User: The target, a bacterial transcriptional repressor, has this sequence: MHEKSSIIGRLGDKGYRLTPQRLMILAAIEGSADHISAEEIYAQVAAKYPHVNISTVYRTLELLKRLGMVFEIDLGEGRIRYHAESSGHHHHLVCQGCNRVVYIDEATLSSLRNILLRDYAFAAELRHVGIFGLCNDCRKKSGGKGNARR

The starting minibinder has this one: QESKRKADDAYFAAVAEFFSILDEQGSLDPFDVRVLRLIREDMEENYKDHPDYEKVMKKIDKLLEKYGQ

Computed backbone of the complex, before any changes:
């Protein structure tokens, strides 16, 4: 059985060097309850290093995304959030009514992979799948009202 | 070898700068504690052979003990 190493251990294994600013970005992500925006990360780092450039935050996030250590959650309308890949939860449902994020297991999507291969001749690699929709509460709230334009 | 040592020394200097910021602040918030713990982990994983390793590790411990929650 293999347990996932910390983000630091995985970066070291890949030969990337950390800096205090990069560690602060990681600390902000790990300290968030669920997910965090780049702007919120920047605010935390800038409180200690006022001269930090927000571009440093975005470049670090892009690096971590490419290495599979952080993944991006789009809440819609340009509201991008980030979550550390430390728990094995790679896929999300996003409620467009209340912005709640629900983490789902890889096994939940296995039937989709099989259908894509069988019926569409496409060997899908499902990575960081975000599925937009409505949670049950939001669906019930909108279902009895006029003006539903989905 | 010399290129690696210069990069390591620059990293240790940047860590010392952060320690000075915390000393001037005179307190640690939860974010500072997380950063200190990440620095400790990085040092243990990657820098045990650096001449200033023990100094950095002792400073982290002192900061956490003096100001930690």
């Amino acid at each position: 059985m293999h347990e996932k190493s910390s983000i630091i251990g995985r970066l070291g294994d890949k030969g990337y060097r950390l800096t205090p600013q990069r560690l602060m970005i990681l600390a902000a992500i790990e300290g968030s309850a669920d997910h965090i925006s780049a702007e919120e990360i920047y605010a935390q780092v800038a409180a200690k290093y006022p001269h930090v450039n927000i571009s440093t935050v975005y470049r670090t996030l892009e690096l971590l995304k490419r290495l599979g250590m952080v993944f991006e959650i789009d809440l819609g309308e340009g509201r991008i959030r980030y979550h550390a890949e430390s728990s094995g939860h790679h896929h999300h449902l996003v409620c467009q009514g209340c912005n709640r994020v629900v983490y789902i297991d890889e096994a939940t999507l296995s039937s989709l992979r099989n259908i894509l291969l069988r019926d569409y001749a496409f060997a899908a690699e499902l990575r960081h799948v975000g599925i937009f929709g409505l949670c049950n509460d939001c669906r019930k709230k909108s279902g009895g009202k006029g003006n539903a334009r989905r | 070898q010399e290129s690696k040592r210069k990069a390591d020394d620059a990293y240790f200097a940047a860590v010392a700068e952060f320690f000075s910021i915390l000393d001037e602040q005179g307190s640690l918030d939860p974010f500072d504690v997380r950063v200190l713990r990440l620095i400790r982990e990085d040092m243990e994983e990657n820098y045990k052979d650096h001449p200033d390793y023990e100094k950095v590790m002792k400073k982290i411990d002192k900061l956490l003990e003096k100001y930690g929650q």

Where do they meet?

Expert: The binder's first two helices cover a mostly helical site. Its nonpolar surface includes target Ile8, Pro20, Leu23, Met24, Leu26 and Ala27, and target Arg17 and Lys48 offer positive charges. All structures and outcomes here are computed rather than measured, with each mutation's effect inferred from how a predicted interface is rated. Mutations are always made in the parent, the best binder so far, which is replaced only when a variant improves on it.

User: What about alanine 7 to glutamate with aspartate 32 to glutamate? Ala7 grazes target Arg17, and Asp32 forms a salt bridge with target Lys48.

Expert: The result is a large predicted loss, and the binder cannot be placed reliably. A longer acid may fit poorly beside target Lys48, but either mutation could be responsible.

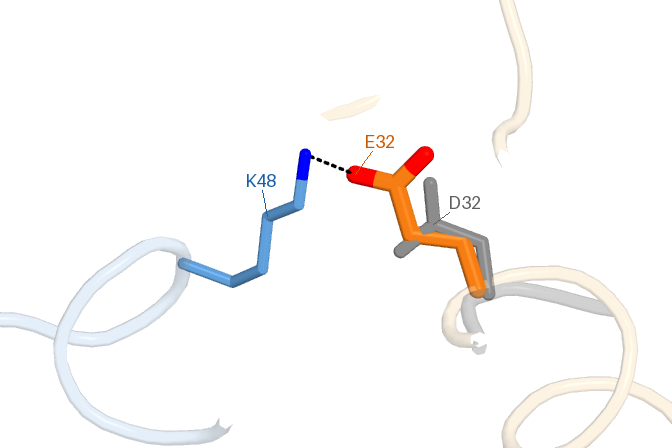
Aspartate 32 to glutamate near target Lys48, with the old side chain gray, the new one orange and target residues blue. These views use one predicted model apiece and draw its polar contacts as dashes; the text follows the consensus of the predictions, so the two can differ.

User: Leu38, in helix 2, rests against target Ile8, Leu23, Leu26 and Ala27. What does leucine 38 to alanine do?

Expert: The modelled interface deteriorates sharply, leaving no dependable arrangement. Alanine's methyl group is probably too small to fill this hydrophobic patch and shield it from water.

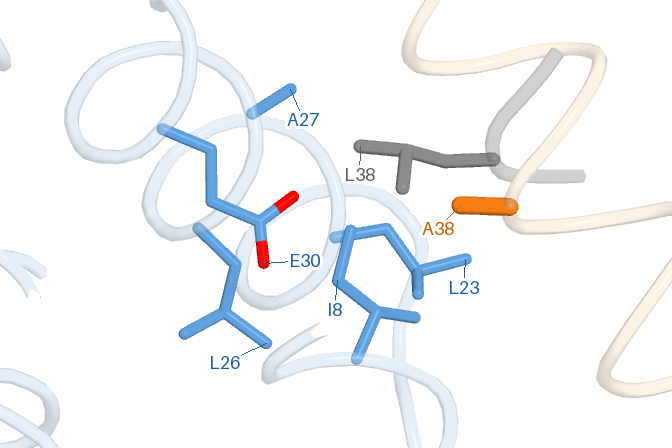
Leucine 38 to alanine among target Ile8, Leu23, Leu26 and Ala27.

User: And leucine 38 to methionine on that patch, with aspartate 42 to glutamate? Asp42 touches target Ile8 and Leu18.

Expert: The pair is predicted to be neutral. Met38 keeps leucine's contacts and reaches target Glu30, while Glu42 hydrogen-bonds to the backbone of target Leu18. Another sizeable nonpolar side chain apparently can fill the patch.

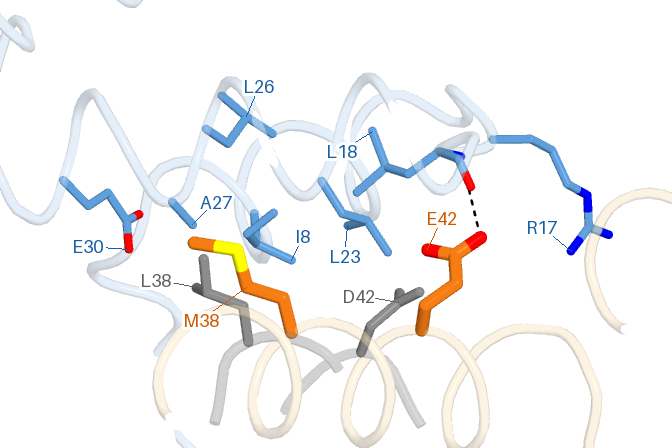
Leucine 38 to methionine and aspartate 42 to glutamate, with target Ile8, Leu18, Leu23 and Glu30.

User: Asn46 only brushes target Gly12. How does asparagine 46 to leucine fare?

Expert: Predicted binding is weaker, and the binder's position becomes uncertain. So faint an original contact does not explain the loss.

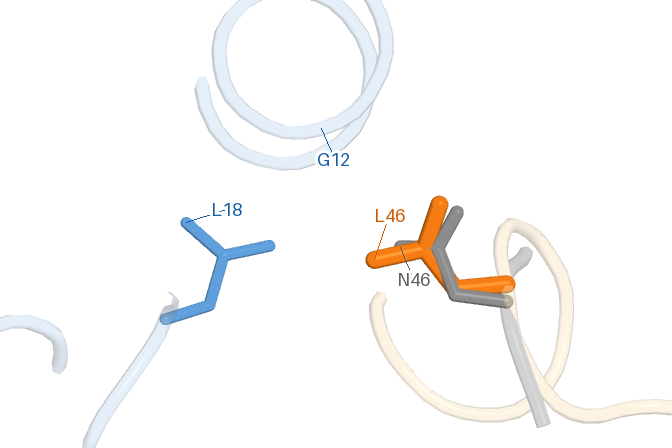
Asparagine 46 to leucine near target Gly12 and Leu18.

User: Take tyrosine 11 to phenylalanine, leucine 38 to aspartate and glutamate 41 to aspartate. Tyr11 lies on target Leu18, Thr19 and Pro20, Leu38 fills its patch, and Glu41 touches target Ile8 and hydrogen-bonds to target Ser6.

Expert: Together they are expected to reduce affinity greatly. No convincing complex emerges. Burying a charge at position 38 is a plausible cause, though the other mutations may contribute.

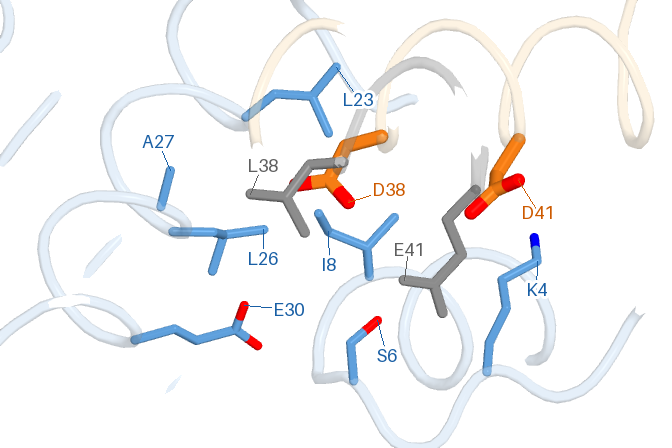
Leucine 38 to aspartate and glutamate 41 to aspartate, with target Ser6, Ile8, Leu23 and Leu26.

User: What of tyrosine 11 to valine, glutamine 25 to tryptophan and aspartate 42 to isoleucine? Tyr11 covers target Leu18 through Pro20, Gln25 hydrogen-bonds from a loop to target Lys48, and Asp42 meets target Ile8 and Leu18.

Expert: This variant is predicted to be strongly deleterious, with no trustworthy placement. Losing an aromatic ring or crowding the loop could each hurt, but the effects cannot be separated.

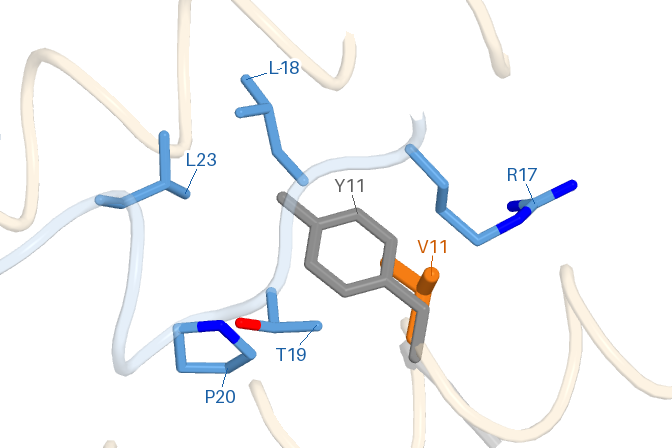
Tyrosine 11 to valine, laid onto the parent's pose, near target Leu18, Thr19 and Pro20.

User: Consider alanine 14 to glutamate, glutamine 25 to glutamate and aspartate 32 to serine. Ala14, in helix 1, touches target Pro20, and the other two engage target Lys48.

Expert: The modelled interface improves, and this variant becomes the parent. Glu14 still touches target Pro20, Glu25 forms a salt bridge with target Lys48, and Ser32 hydrogen-bonds to that lysine. Binder Phe31 also gains contact with target Val45. Relocating the acid may suit the lysine, although no mutation can take sole credit.

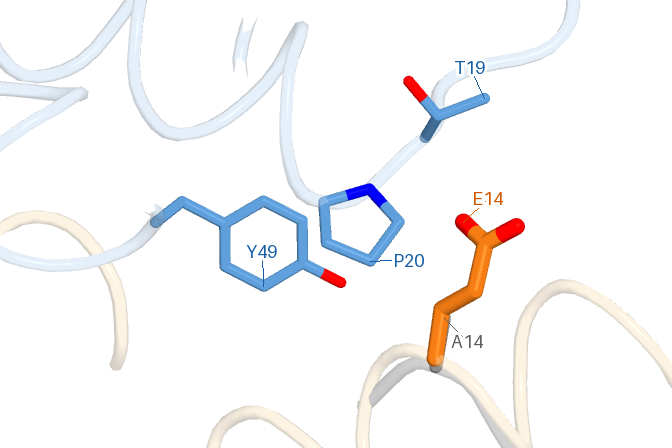
Alanine 14 to glutamate beside target Thr19, Pro20 and Tyr49.

User: How about alanine 10 to serine, arginine 34 to glutamate and glutamate 41 to methionine? Ala10 has no stable contact, Arg34 meets target Gly31 and hydrogen-bonds to the backbone of target Ala27, and Glu41 engages target Ser6 and Ile8.

Expert: Predicted binding is much weaker, and the docking is unresolved. Glutamate cannot donate arginine's hydrogen bond, and methionine is a poor partner for serine, so either lost polar contact may matter.

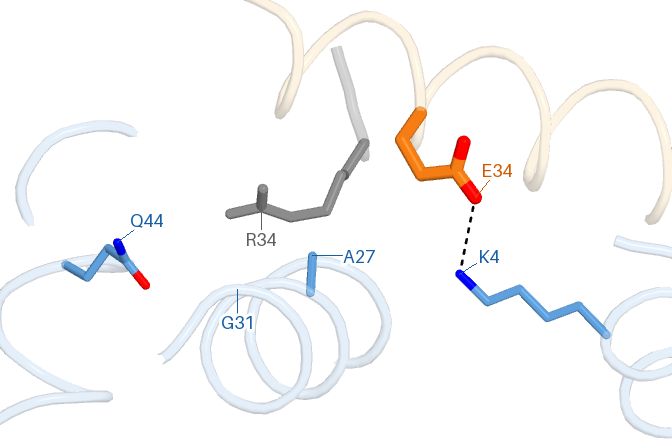
Arginine 34 to glutamate near target Ala27, Gly31 and Gln44.

User: Glu45, in helix 2, has no lasting target contact. What follows from glutamate 45 to lysine?

Expert: It brings a predicted gain and is carried forward. Lys45 lightly touches target Gly9 and Asp13. Binder Asp42 gains contact with target Leu23, while Ser32 loses its hydrogen bond. The charge reversal probably replaces repulsion from target Asp13 with attraction, which needs no tight contact.

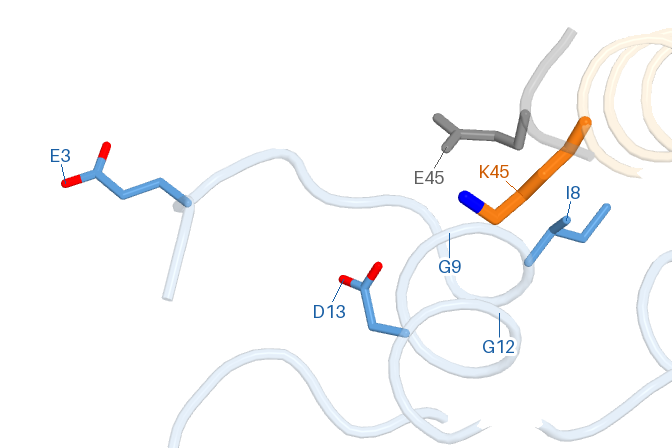
Glutamate 45 to lysine near target Gly9, Gly12 and Asp13.

User: And isoleucine 21 to threonine with aspartate 42 to serine? In this parent, Ile21 skims target Lys48 and Tyr49, and Asp42 lies against target Leu23.

Expert: The pair is predicted to be beneficial, giving a new parent. Thr21 settles against target Lys48 and Ser42 against target Ile8, while binder Asn46 and Tyr47 gain packing with target Arg17. Removing a charge beside nonpolar residues may help, but serine's effect is not isolated.

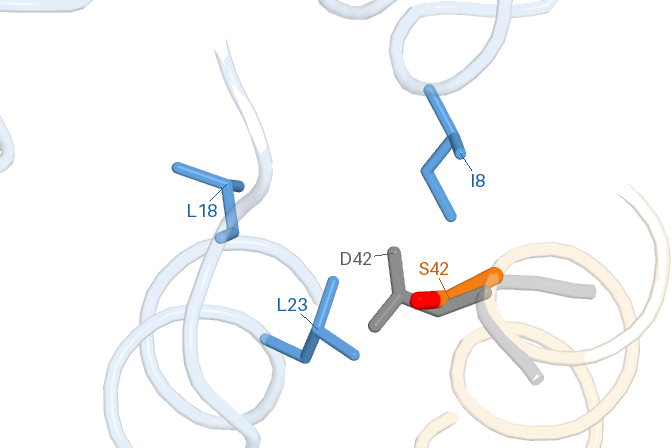
Aspartate 42 to serine among target Ile8, Leu18 and Leu23.

User: What about glutamate 14 to tyrosine, aspartate 29 to asparagine and glutamate 41 to methionine? Glu14 touches target Pro20, Asp29 pairs with target Lys48, and Glu41 meets target Ser6 and Ile8.

Expert: The modelled interface deteriorates badly, with no clear binding geometry. A lost salt bridge, a lost hydrogen bond or added bulk could be responsible. Every variant so far that replaces Glu41 fares poorly, but always alongside other mutations.

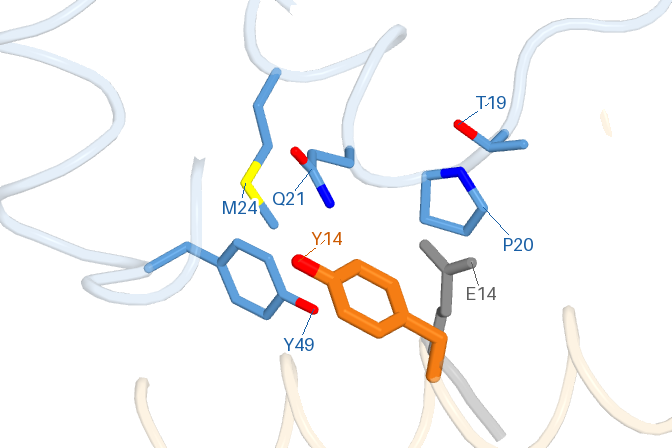
Glutamate 14 to tyrosine, laid onto the parent's pose, near target Pro20, Gln21 and Tyr49.

User: Asp8 forms a salt bridge with target Arg17. What does aspartate 8 to glutamate do?

Expert: Predicted binding is about the same, so Asp8 stays. Glu8 only grazes the arginine, binder Tyr47 loses its packing there, and Lys45 settles against target Gly9. That salt bridge seems dispensable in this setting.

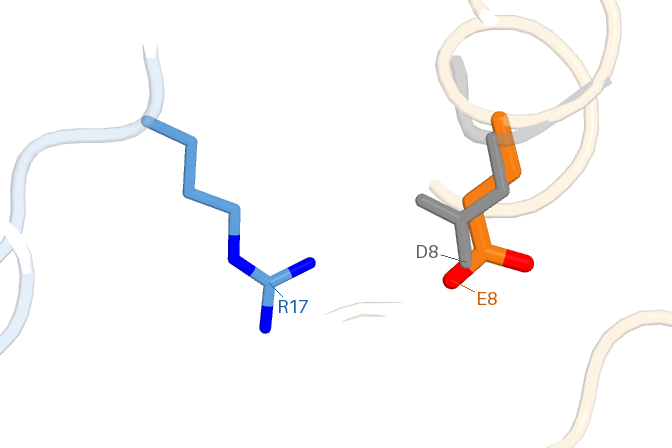
Aspartate 8 to glutamate beside target Arg17.

User: Take leucine 22 to phenylalanine with arginine 34 to glutamine. Leu22 has no consistent target contact, and Arg34 rests on target Gly31.

Expert: A large predicted loss follows. Neither new residue holds a contact with the target. Both variants replacing Arg34 do badly, suggesting that its reach or charge matters, though Phe22 might instead disturb the binder's own packing.

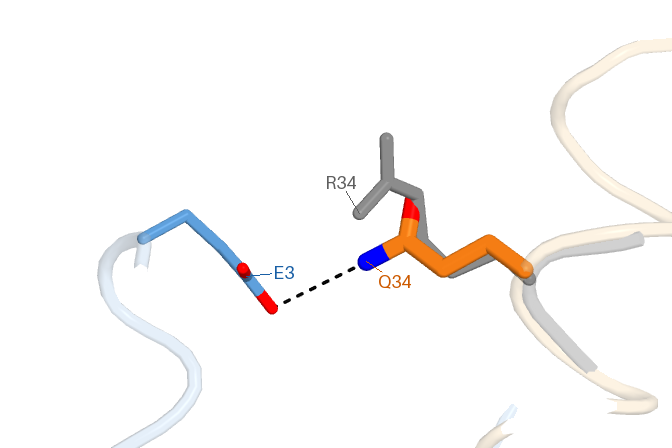
Arginine 34 to glutamine near target Glu3, with the parent laid onto the variant's pose.

User: Tyr47, in a loop, leans on target Arg17. What about tyrosine 47 to phenylalanine?

Expert: Expected affinity hardly changes. Phe47 keeps the contact, so the ring appears sufficient without its hydroxyl.

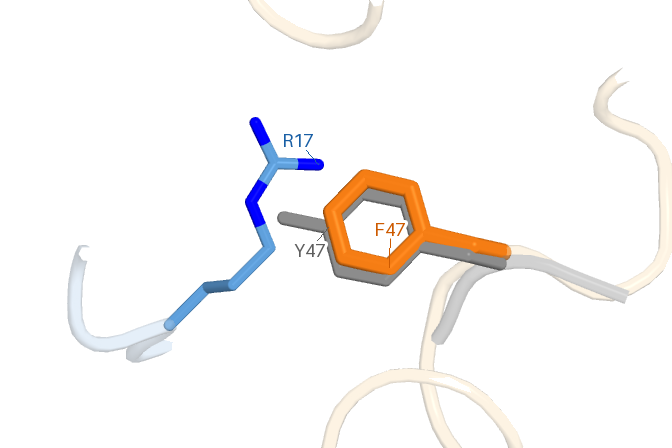
Tyrosine 47 to phenylalanine beside target Arg17.

User: And serine 20 to alanine with glutamate 54 to aspartate? These sit in helices 1 and 3, neither in steady contact with the target.

Expert: They are predicted to be neutral. The replacements also stay out of contact, consistent with mild changes outside the interface.

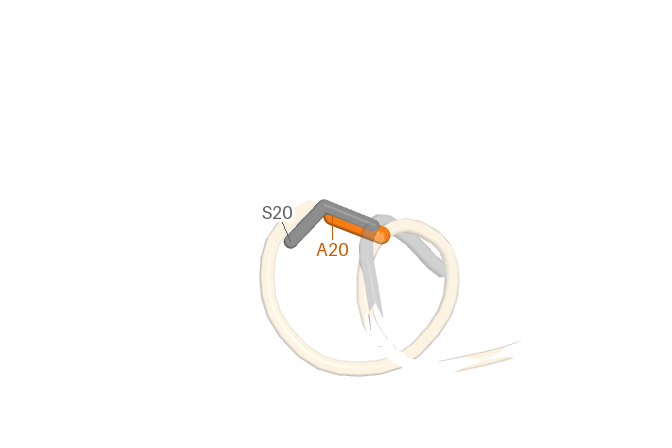
Serine 20 to alanine, with no target residue close enough to draw.

User: What if lysine 4 to glycine accompanies tyrosine 47 to phenylalanine? Binder Lys4 puts a like charge near target Arg17, which Tyr47 touches.

Expert: The modelled interface is no better or worse. Gly4 makes no stable contact, Phe47 stays on the arginine, and Lys45 gains packing with target Gly9. Any repulsion may be minor, or its relief offset by glycine's poor helix propensity.

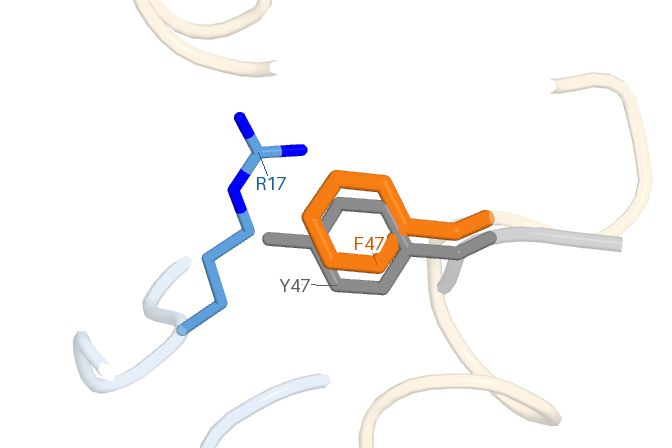
Tyrosine 47 to phenylalanine in this variant, with target Arg17.

User: Consider glutamate 14 to lysine, phenylalanine 18 to tyrosine and leucine 38 to lysine. The old residues touch target Pro20, target Met24 and the patch around target Leu23, respectively.

Expert: These are expected to reduce affinity severely, and the binder finds no well-defined position. A charge in the hydrophobic patch is again a likely cause, although the other mutations may add to it.

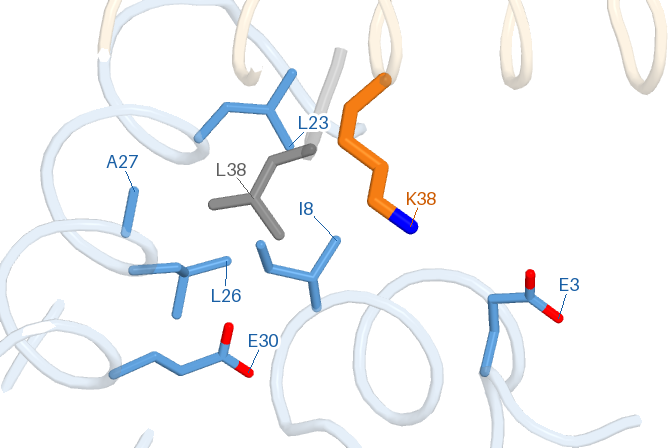
Leucine 38 to lysine among target Ile8, Leu23, Leu26 and Ala27.

User: Val15, in helix 1, contacts target Pro20. How does valine 15 to tyrosine fare?

Expert: It is predicted to be deleterious. Tyr15 touches target Pro20 and Leu23, and Tyr11 gains target Leu18, but binder Asn46 and Tyr47 lose their packing with target Arg17. The larger ring may shift the binder, adding local contacts at the expense of others.

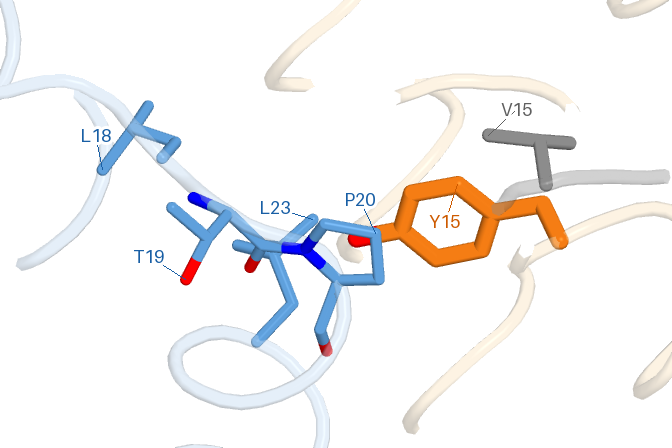
Valine 15 to tyrosine near target Leu18, Pro20 and Leu23.

User: Which design is best overall, and what does this target want from a binder?

Expert: The best design is: QESKRKADDAYFAEVAEFFSTLDEEGSLDPFSVRVLRLIRESMEKNYKDHPDYEKVMKKIDKLLEKYGQ

It carries Glu14, Thr21, Glu25, Ser32, Ser42 and Lys45. Its interface is confidently modelled, and predicted binding is much stronger than at the start.

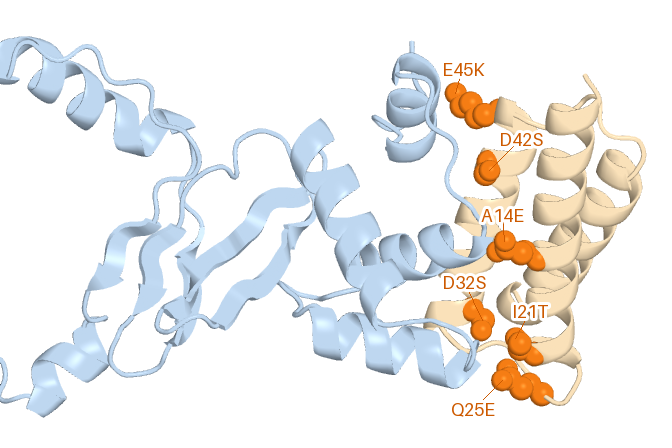
The final complex, with the target pale blue, the binder pale orange and side chains that differ from the start as orange spheres.

The predictions favor a hydrophobic center, most clearly leucine or perhaps methionine at binder position 38, against target Ile8, Leu23, Leu26 and Ala27. Binder Phe18, Phe31 and Val35 cover target Met24, and Tyr11 covers target Thr19 and Pro20, though none is tested alone. Beside that proline, compact Val15 is preferred to tyrosine.

Around the edge, they favor lysine at binder position 45 near target Asp13, and Asn46 against target Arg17, where either tyrosine or phenylalanine serves at binder position 47. With less certainty, combined mutations support small polar residues at binder positions 21 and 42, an acidic loop near target Lys48, Arg34 by target Gly31, and Glu41 bonded to target Ser6. In the binder, the predictions argue against a tiny or charged residue at 38, leucine at 46 and a bulky ring at 15.